# A minibinder against an IPExxxVDY family protein

The target is an IPExxxVDY family protein from unclassified Bacteroidota, possibly a single domain of it.

Target sequence: MTKAKRHRLTIDSEFNFSIFGIHTSEKDYKLCWLINEHLSLKLSKSEDIFLEAKNGVIHNYSAYSHFDDNEEILYRLISNKNGVNYLVEELKNIDFIFQIFDKDNVSKISSDLKKVENVLGVIKIDLKLIKAKSKQLFEI

Starting binder: MSRSARRLKRRVRRLLRKYKRKGYPFEEILRRLYRRVAMFKVEPGTTVTVPFEGNEIIVEYPAN

Co-folded model of the target and the binder:
């Protein structure tokens, strides 16, 4: 007789996703298209992220997303810049943030992103170096 | 059981029924379940146990 097994899934709030910084001169909609073509994704425009700057003015940052129902993976591409303003202040040299809710295939994603046309640089962002306030932007 | 736990238990059951209908092997069901519940915003300290196909699946969100 087979004994019932207990399977424990502990959800570590510390980071069930990875984020990558992308350096490029491409516009958001073009980068989105290029990423879709090169990584075989279906990113589409989602609601902008709004952030109040120090002067009280609210700035918007474009966002694209796709939920892969087959693999249960959420992908997001987020602008980090609006003029001289930054969504994540600690990432001043980063134009876009690519977020993936998966811990597998991280190195493959980094490699694939580096091959995208007009992408000048890709770095994996260490979430421990991001301020707690900024981390909330990546939690859903 | 708390409101948070009751809601989480319902959502987990719904996912398990979906994956069973798709015919995924058990190991893949666990992997898919983990990915999906990791995206939920759940009150820290919430834990549920869901029986499934002769096993117990425990989903917990640690306190603090």
């Amino acid at each position: 007789m087979t004994k019932a097994k207990r399977h424990r899934l502990t959800i570590d709030s510390e980071f069930n996703f990875s984020i990558f910084g992308i350096h490029t001169s491409e516009k958001d909609y073009k980068l989105c298209w290029l990423i879709n073509e090169h990584l075989s994704l279906k990113l589409s425009k989602s609601e902008d992220i709004f952030l109040e700057a120090k002067n009280g003015v609210i700035h918007n940052y474009s966002a694209y997303s796709h939920f892969d129902d087959n693999e249960e993976i959420l992908y997001r591409l987020i602008s980090n810049k609006n003029g001289v303003n930054y969504l994540v202040e600690e990432l001043k040299n980063i134009d876009f943030i690519f977020q993936i809710f998966d811990k597998d295939n991280v190195s493959k994603i980094s490699s694939d992103l580096k091959k995208v046309e007009n992408v000048l640089g890709v770095i994996k962002i260490d979430l421990k170096l991001i301020k707690a306030k900024s981390k909330q932007l990546f939690e859903i | 059981m708390s409101r948070s736990a009751r809601r989480l238990k319902r959502r987990v059951r719904r996912l398990l029924r979906k994956y069973k209908r798709k015919g995924y092997p058990f190991e893949e069901i666990l992997r898919r379940l983990y990915r999906r519940v990791a995206m939920f915003k759940v009150e820290p300290g919430t834990t549920v146990t869901v029986p499934f196909e002769g096993n117990e699946i425990i989903v917990e969100y640690p306190a603090n």

Every structure and effect described here is a prediction, and none rests on measured binding.

## Helix 2 and the binder's second strand

With the starting binder as the running best, swapping arginine 35 to histidine lowers predicted affinity for the target. Arg35, on binder helix 2, forms salt bridges with target Glu71 and Asp102 and hydrogen bonds to the Glu71 backbone. Histidine is shorter and mostly neutral, so it probably cannot serve these acidic partners. The design has no reliable pose in which to check.

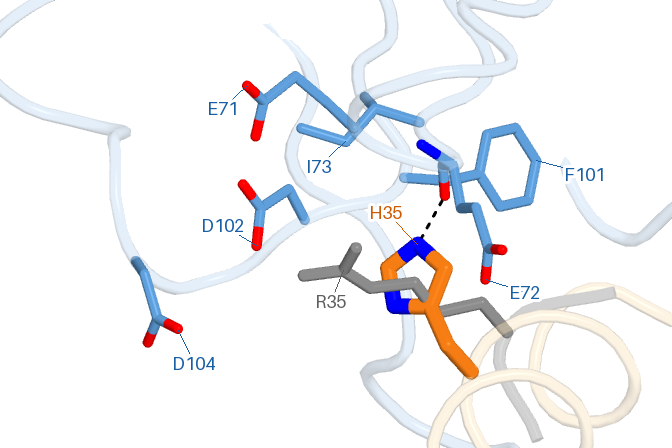
Arginine 35 to histidine near target Glu71, Glu72 and Asp102, with the old side chain gray, the new one orange and target residues blue. Dashes in these pictures mark polar contacts in a single prediction; the description keeps to bonds found in a majority of the models.

If you swap phenylalanine 40 to leucine and glutamate 56 to histidine, predicted binding stays put. Phe40, in a binder loop, only grazes target Ile140, and leucine makes no lasting contact. On strand 2, His56 gives up the salt bridge to target Arg6 but keeps the backbone hydrogen bonds with Lys5 and His7. Binder Arg36 and Met39 also lose contact with target Phe67 and Phe101, respectively. The backbone pairing may matter more than the charge at 56.

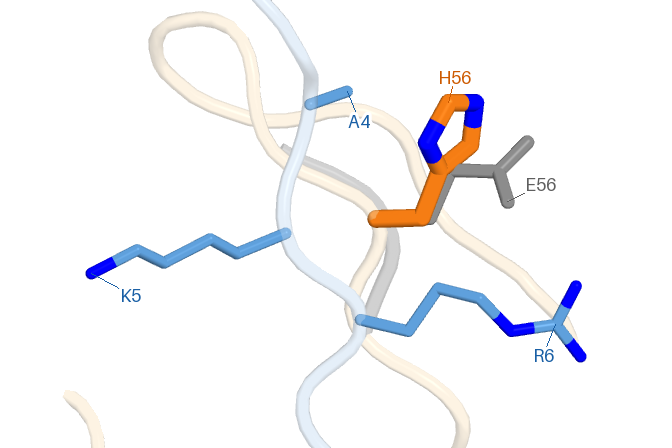
Glutamate 56 to histidine, beside target Ala4, Lys5 and Arg6.

Modelled binding is preserved when tyrosine 61 is swapped to tryptophan. Both rings rest against target Ile11 from strand 2, and binder Val59 now touches Ile11 too. The extra bulk fits but brings no evident benefit.

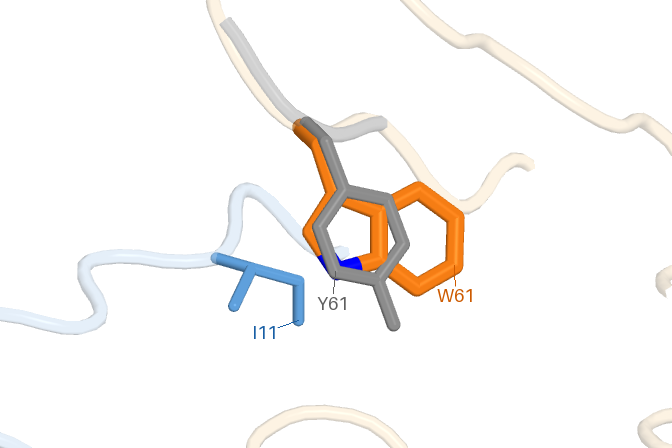
Tyrosine 61 to tryptophan, beside target Ile11.

If asparagine 55 is swapped to serine, binding is expected to stay flat. Asn55, on strand 2, hydrogen bonds to the backbone of target Lys5 and lies against Lys5 and His7. The shorter serine keeps only the packing on Lys5, which suggests the other contacts are dispensable.

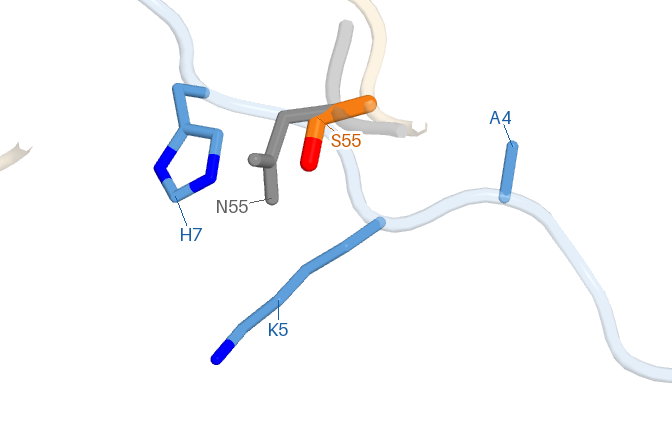
Asparagine 55 to serine, near target Ala4, Lys5 and His7.

## The helix 2 face and the binder's sheet

Against the running best, still the starting binder, swapping methionine 39 to glutamate lowers computed affinity. Met39 reaches from helix 2 to target Phe67, Leu74 and Phe101. A carboxylate would be costly to bury among these hydrophobic residues, especially with acidic ones nearby. That remains an inference, since the design finds no dependable pose.

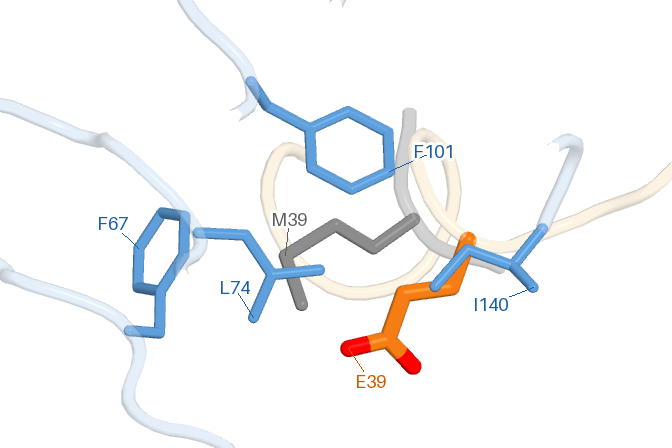
Methionine 39 to glutamate, among target Phe67, Leu74, Phe101 and Ile140.

If you swap arginine 32 to histidine and leucine 33 to methionine, both on helix 2, predicted binding goes down. Arg32 hydrogen bonds to the backbone of target Asn70 and lies against Glu72, whereas His32 merely brushes Asn70. Leu33 packs against target Leu9, which Met33 hardly reaches. New contacts from binder Tyr34, Ile57 and Val59 to the target strand do not make up the difference. Either swap, or both, could be responsible.

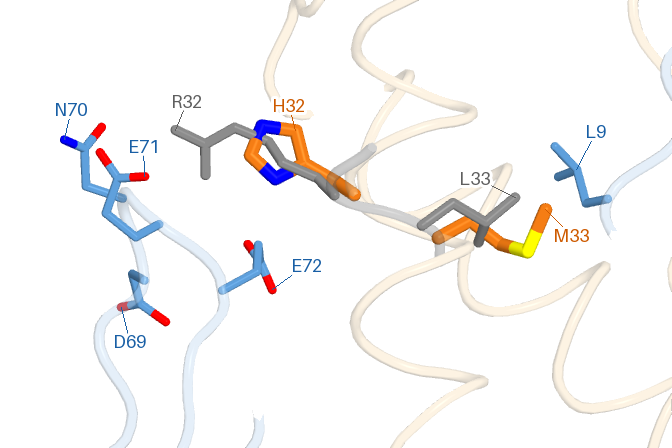
Arginine 32 to histidine and leucine 33 to methionine, with target Leu9, Asn70 and Glu72.

Predicted binding is preserved when alanine 38 goes to methionine and asparagine 55 to histidine. On helix 2, Met38 keeps alanine's contact with target Asn16 and adds a hydrogen bond to it through its own backbone. His55 leaves target Lys5 but touches and hydrogen bonds to His7, while binder Ile58 slips off Arg6. Gains and losses may cancel, or may all be minor.

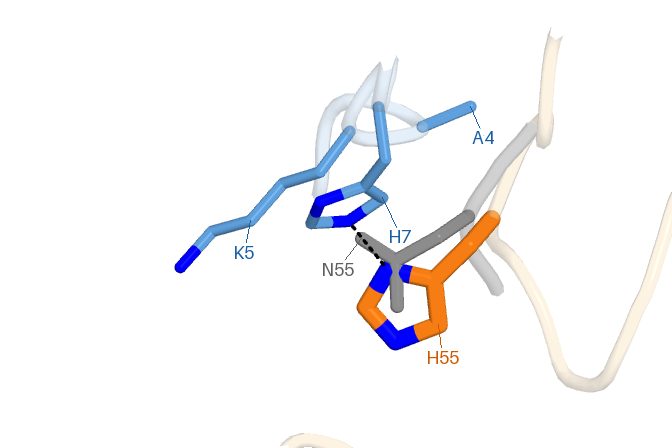
Asparagine 55 to histidine, near target Ala4, Lys5 and His7.

If glutamate 60 is shortened to aspartate, modelled binding stays flat. On strand 2, Asp60 retains the salt bridge with target Arg8 and the backbone hydrogen bonds with Leu9 and Ile11. It loses the packing against Arg8 and Thr10 and the hydrogen bond to Thr10, so glutamate's extra reach seems unnecessary.

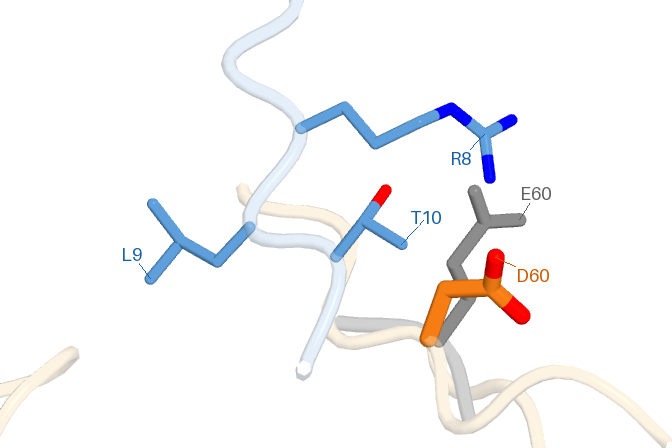
Glutamate 60 to aspartate, alongside target Arg8, Leu9 and Thr10.

Relative to the running best, swapping threonine 46 to valine keeps predicted affinity at baseline. The position lies on binder strand 1, where neither residue makes steady contact with the target. Trading a hydroxyl for a methyl group leaves the interface with little to respond to.

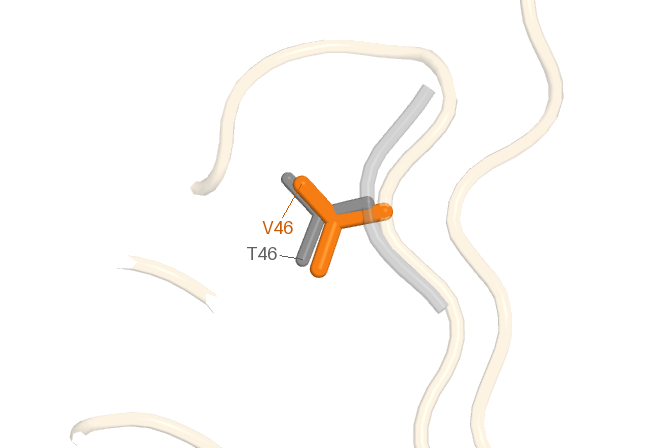
Threonine 46 to valine, with no target residue close enough to be drawn.

## Around target Phe67 and Glu72

If you swap arginine 32 to isoleucine, computed binding goes down. The design has no trustworthy pose, but isoleucine cannot donate arginine's side-chain hydrogen bond to the target Asn70 backbone, and it offers no charge to nearby Glu72. Together with the earlier histidine design, this suggests that position 32 needs a long, positive side chain.

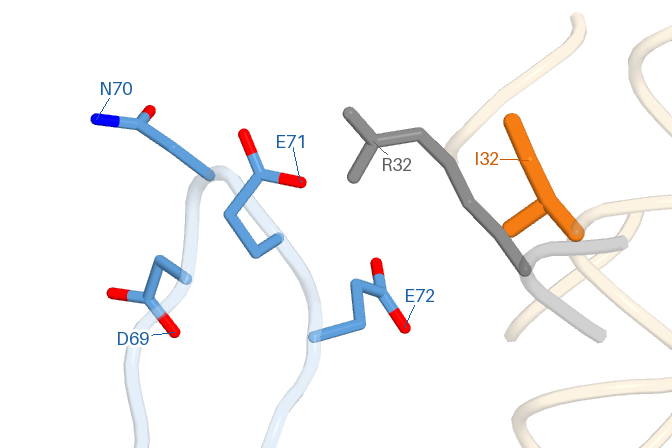
Arginine 32 to isoleucine, near target Asp69, Asn70, Glu71 and Glu72.

Predicted binding is impaired when arginine 36 is swapped to glutamate. Arg36 extends from helix 2 onto target Phe67, while the glutamate design cannot be placed with confidence. The Phe67 contact disappeared in an earlier design without penalty, so the likelier cause is a new negative charge near target Glu72.

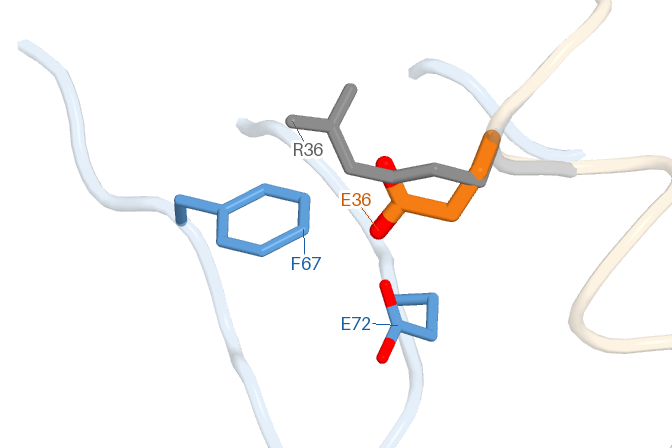
Arginine 36 to glutamate, laid onto the earlier design's pose, with target Phe67 and Glu72.

If tyrosine 19 is swapped to glutamate, binding is expected to go down. Tyr19, on helix 1, both rests against target Glu72 and hydrogen bonds to it. Glutamate would replace that donor and its ring with a like charge. Repulsion is plausible, though no reliable pose is available to show it.

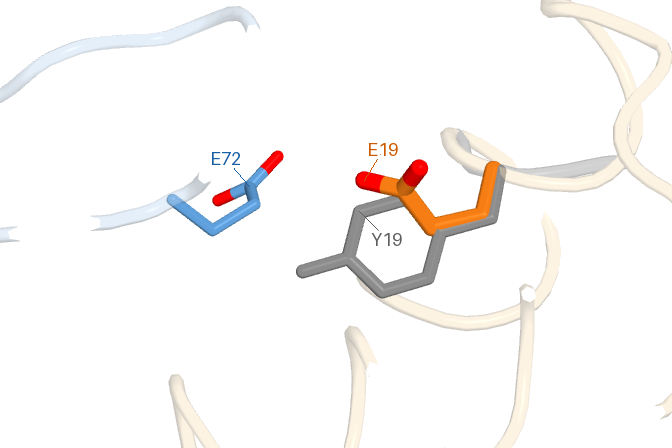
Tyrosine 19 to glutamate, beside target Glu72.

## Target Leu9 to Ile11 and the acidic loop

With the running best as the baseline, swapping tyrosine 34 to histidine and arginine 35 to valine lowers predicted affinity. Tyr34, on helix 2, packs against target Leu9 and Ile11. His34 keeps Leu9, leaves Ile11 and hydrogen bonds to the Thr10 backbone. Binder Ile57 gains contact with Leu9, while Glu60 loses its Thr10 contacts and its packing against Arg8. Val35 touches target Glu72 but lacks arginine's bonds to Glu71 and Asp102. Since histidine at 35 also fared worse, losing the arginine is the likely cause.

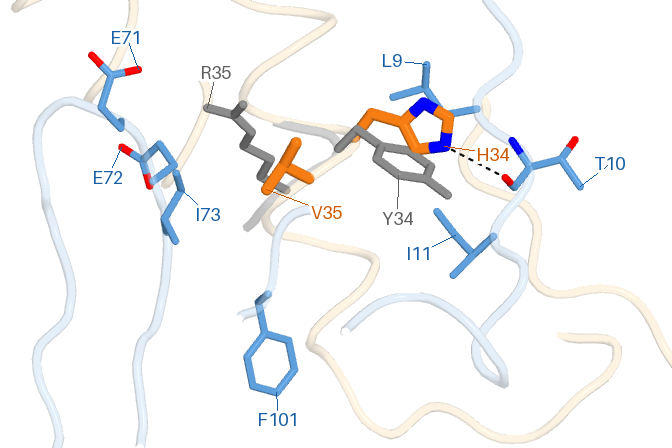
Tyrosine 34 to histidine and arginine 35 to valine, with target Leu9, Thr10, Ile11, Glu71 and Glu72.

If you swap tyrosine 34 to histidine and proline 62 to lysine, predicted binding goes up. His34 again touches target Leu9 and bonds to the Thr10 backbone, with the same shifts at binder Ile57 and Glu60, but Arg35 is now intact. In the loop after strand 2, Pro62 only rests on target Thr10. Lys62 also reaches Asp12 and forms a backbone hydrogen bond with Ile11. Proline has no backbone NH, so replacing it may let the strand pairing extend. Neither swap is tested alone, and both are carried forward in the new running best.

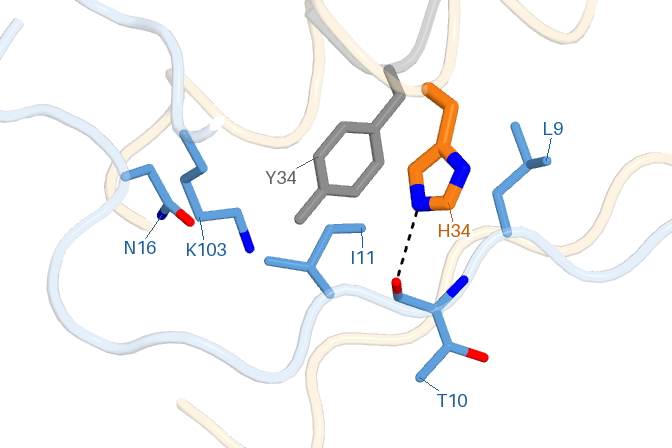
Tyrosine 34 to histidine, near target Leu9, Thr10, Ile11 and Asn16.

Modelled binding is preserved when lysine 18 is swapped to phenylalanine. Lys18, on helix 1, forms a salt bridge with target Asp69, whereas phenylalanine finds no steady partner. Binder Arg35 gains contact with target Glu72. The salt bridge appears expendable, so Lys18 stays only because the swap adds nothing.

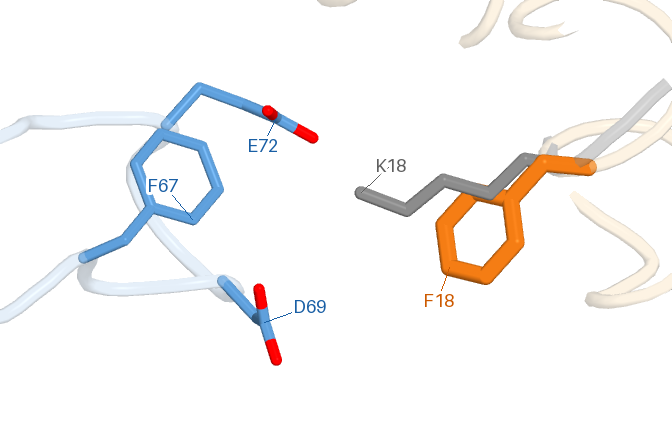
Lysine 18 to phenylalanine, near target Phe67, Asp69 and Glu72.

If leucine 33 is swapped to asparagine, binding is predicted to go down. Asn33 still touches target Leu9, but a polar amide is a poorer partner for that hydrophobic side chain. Binder Arg32 also loses the bonds it makes in the running best, to the target Asp69 backbone and to Glu72. Binder Lys18 shifts from Asp69 to Glu72, and Ile57 gains contact with target His7. Leucine may therefore help seat the helix as well as cover Leu9.

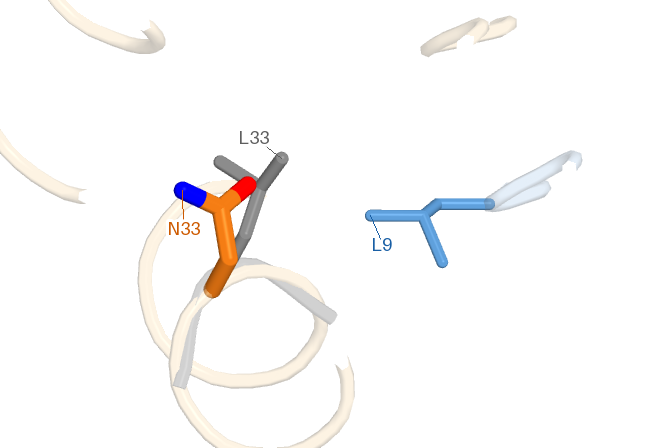
Leucine 33 to asparagine, beside target Leu9.

## The patches at target Phe101 and Ile11

Compared with the running best, swapping methionine 39 to glutamine raises predicted affinity by a large margin. In the running best, Met39 touches target Phe67, Ile73, Leu74, Phe101 and Ile140. Gln39 keeps only Phe101 among these but hydrogen bonds to the Glu72 backbone. Binder Arg35 and Phe40 gain contact with target Glu72 and Ile140, respectively, while binder Lys41 loses a salt bridge with Glu139. A well-placed hydrogen bond seems to outweigh the broader hydrophobic contact. Glutamate, though similar in shape, is charged and cannot donate that bond, which may explain its earlier loss. Gln39 joins the running best.

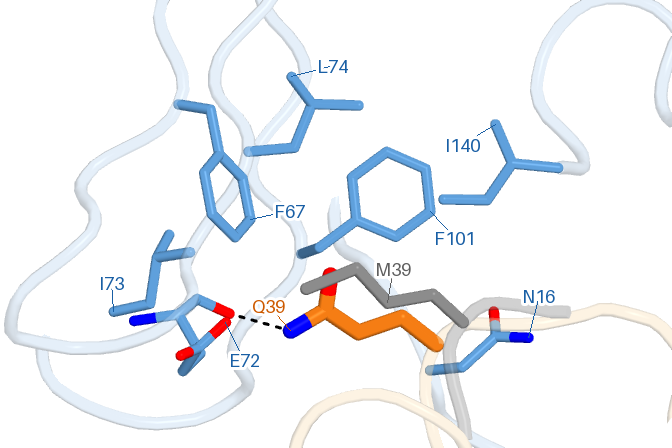
Methionine 39 to glutamine, among target Phe67, Glu72, Ile73, Leu74, Phe101 and Ile140.

If you swap tyrosine 61 to histidine, computed binding stays put. His61 lies against target Ile11 just as tyrosine and tryptophan do, so ring size seems unimportant here. Tyr61 is retained.

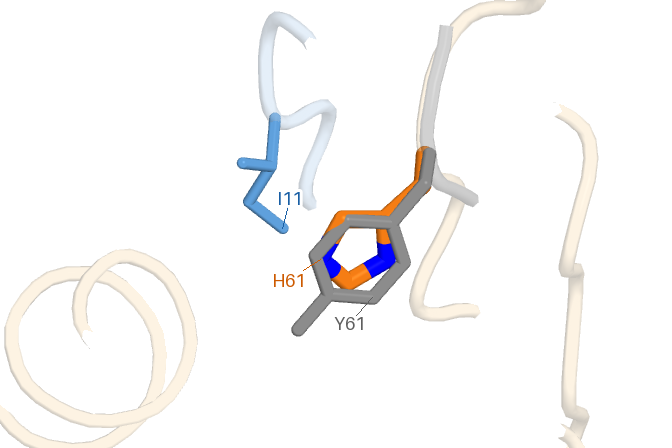
Tyrosine 61 to histidine, beside target Ile11.

## The whole interface

The best design carries tyrosine 34 to histidine, methionine 39 to glutamine and proline 62 to lysine. It is predicted to bind far better than the starting binder, and its interface is modelled with confidence.

Final binder: MSRSARRLKRRVRRLLRKYKRKGYPFEEILRRLHRRVAQFKVEPGTTVTVPFEGNEIIVEYKAN

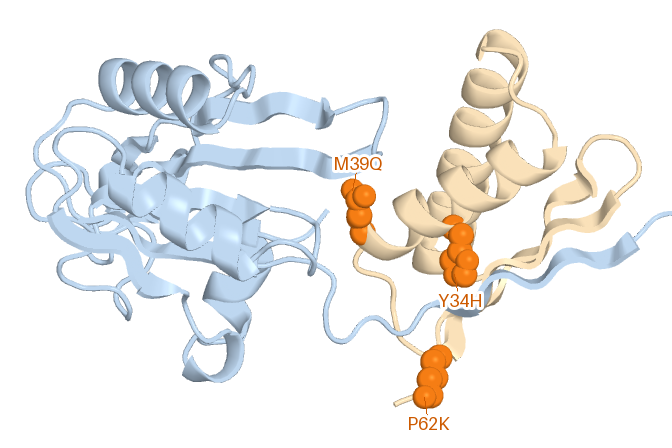
The final complex, with the target pale blue, the binder pale orange and the side chains that differ from the start as orange spheres.

The predictions favor a binder that pairs a strand with the target's Lys5 to Ile11 segment and presents positive charges and hydrogen bond donors to the acidic region around Glu72. Along the strand, the backbone bonds at binder positions 56, 58 and 60 persist, while the side chains tried at 55, 56, 60 and 61 make little difference. Lys62 extends that pairing and His34 bonds to the target Thr10 backbone, though their benefit is seen only together.

On the binder helices, the predictions favor arginine at 32, 35 and 36, tyrosine at 19 against target Glu72, and leucine at 33 against target Leu9. The clearest gain comes from glutamine at 39, a neutral donor that reaches the target Glu72 backbone. They disfavor acidic residues at 19, 36 and 39, shorter uncharged replacements for Arg32 or Arg35, and a small polar side chain at 33.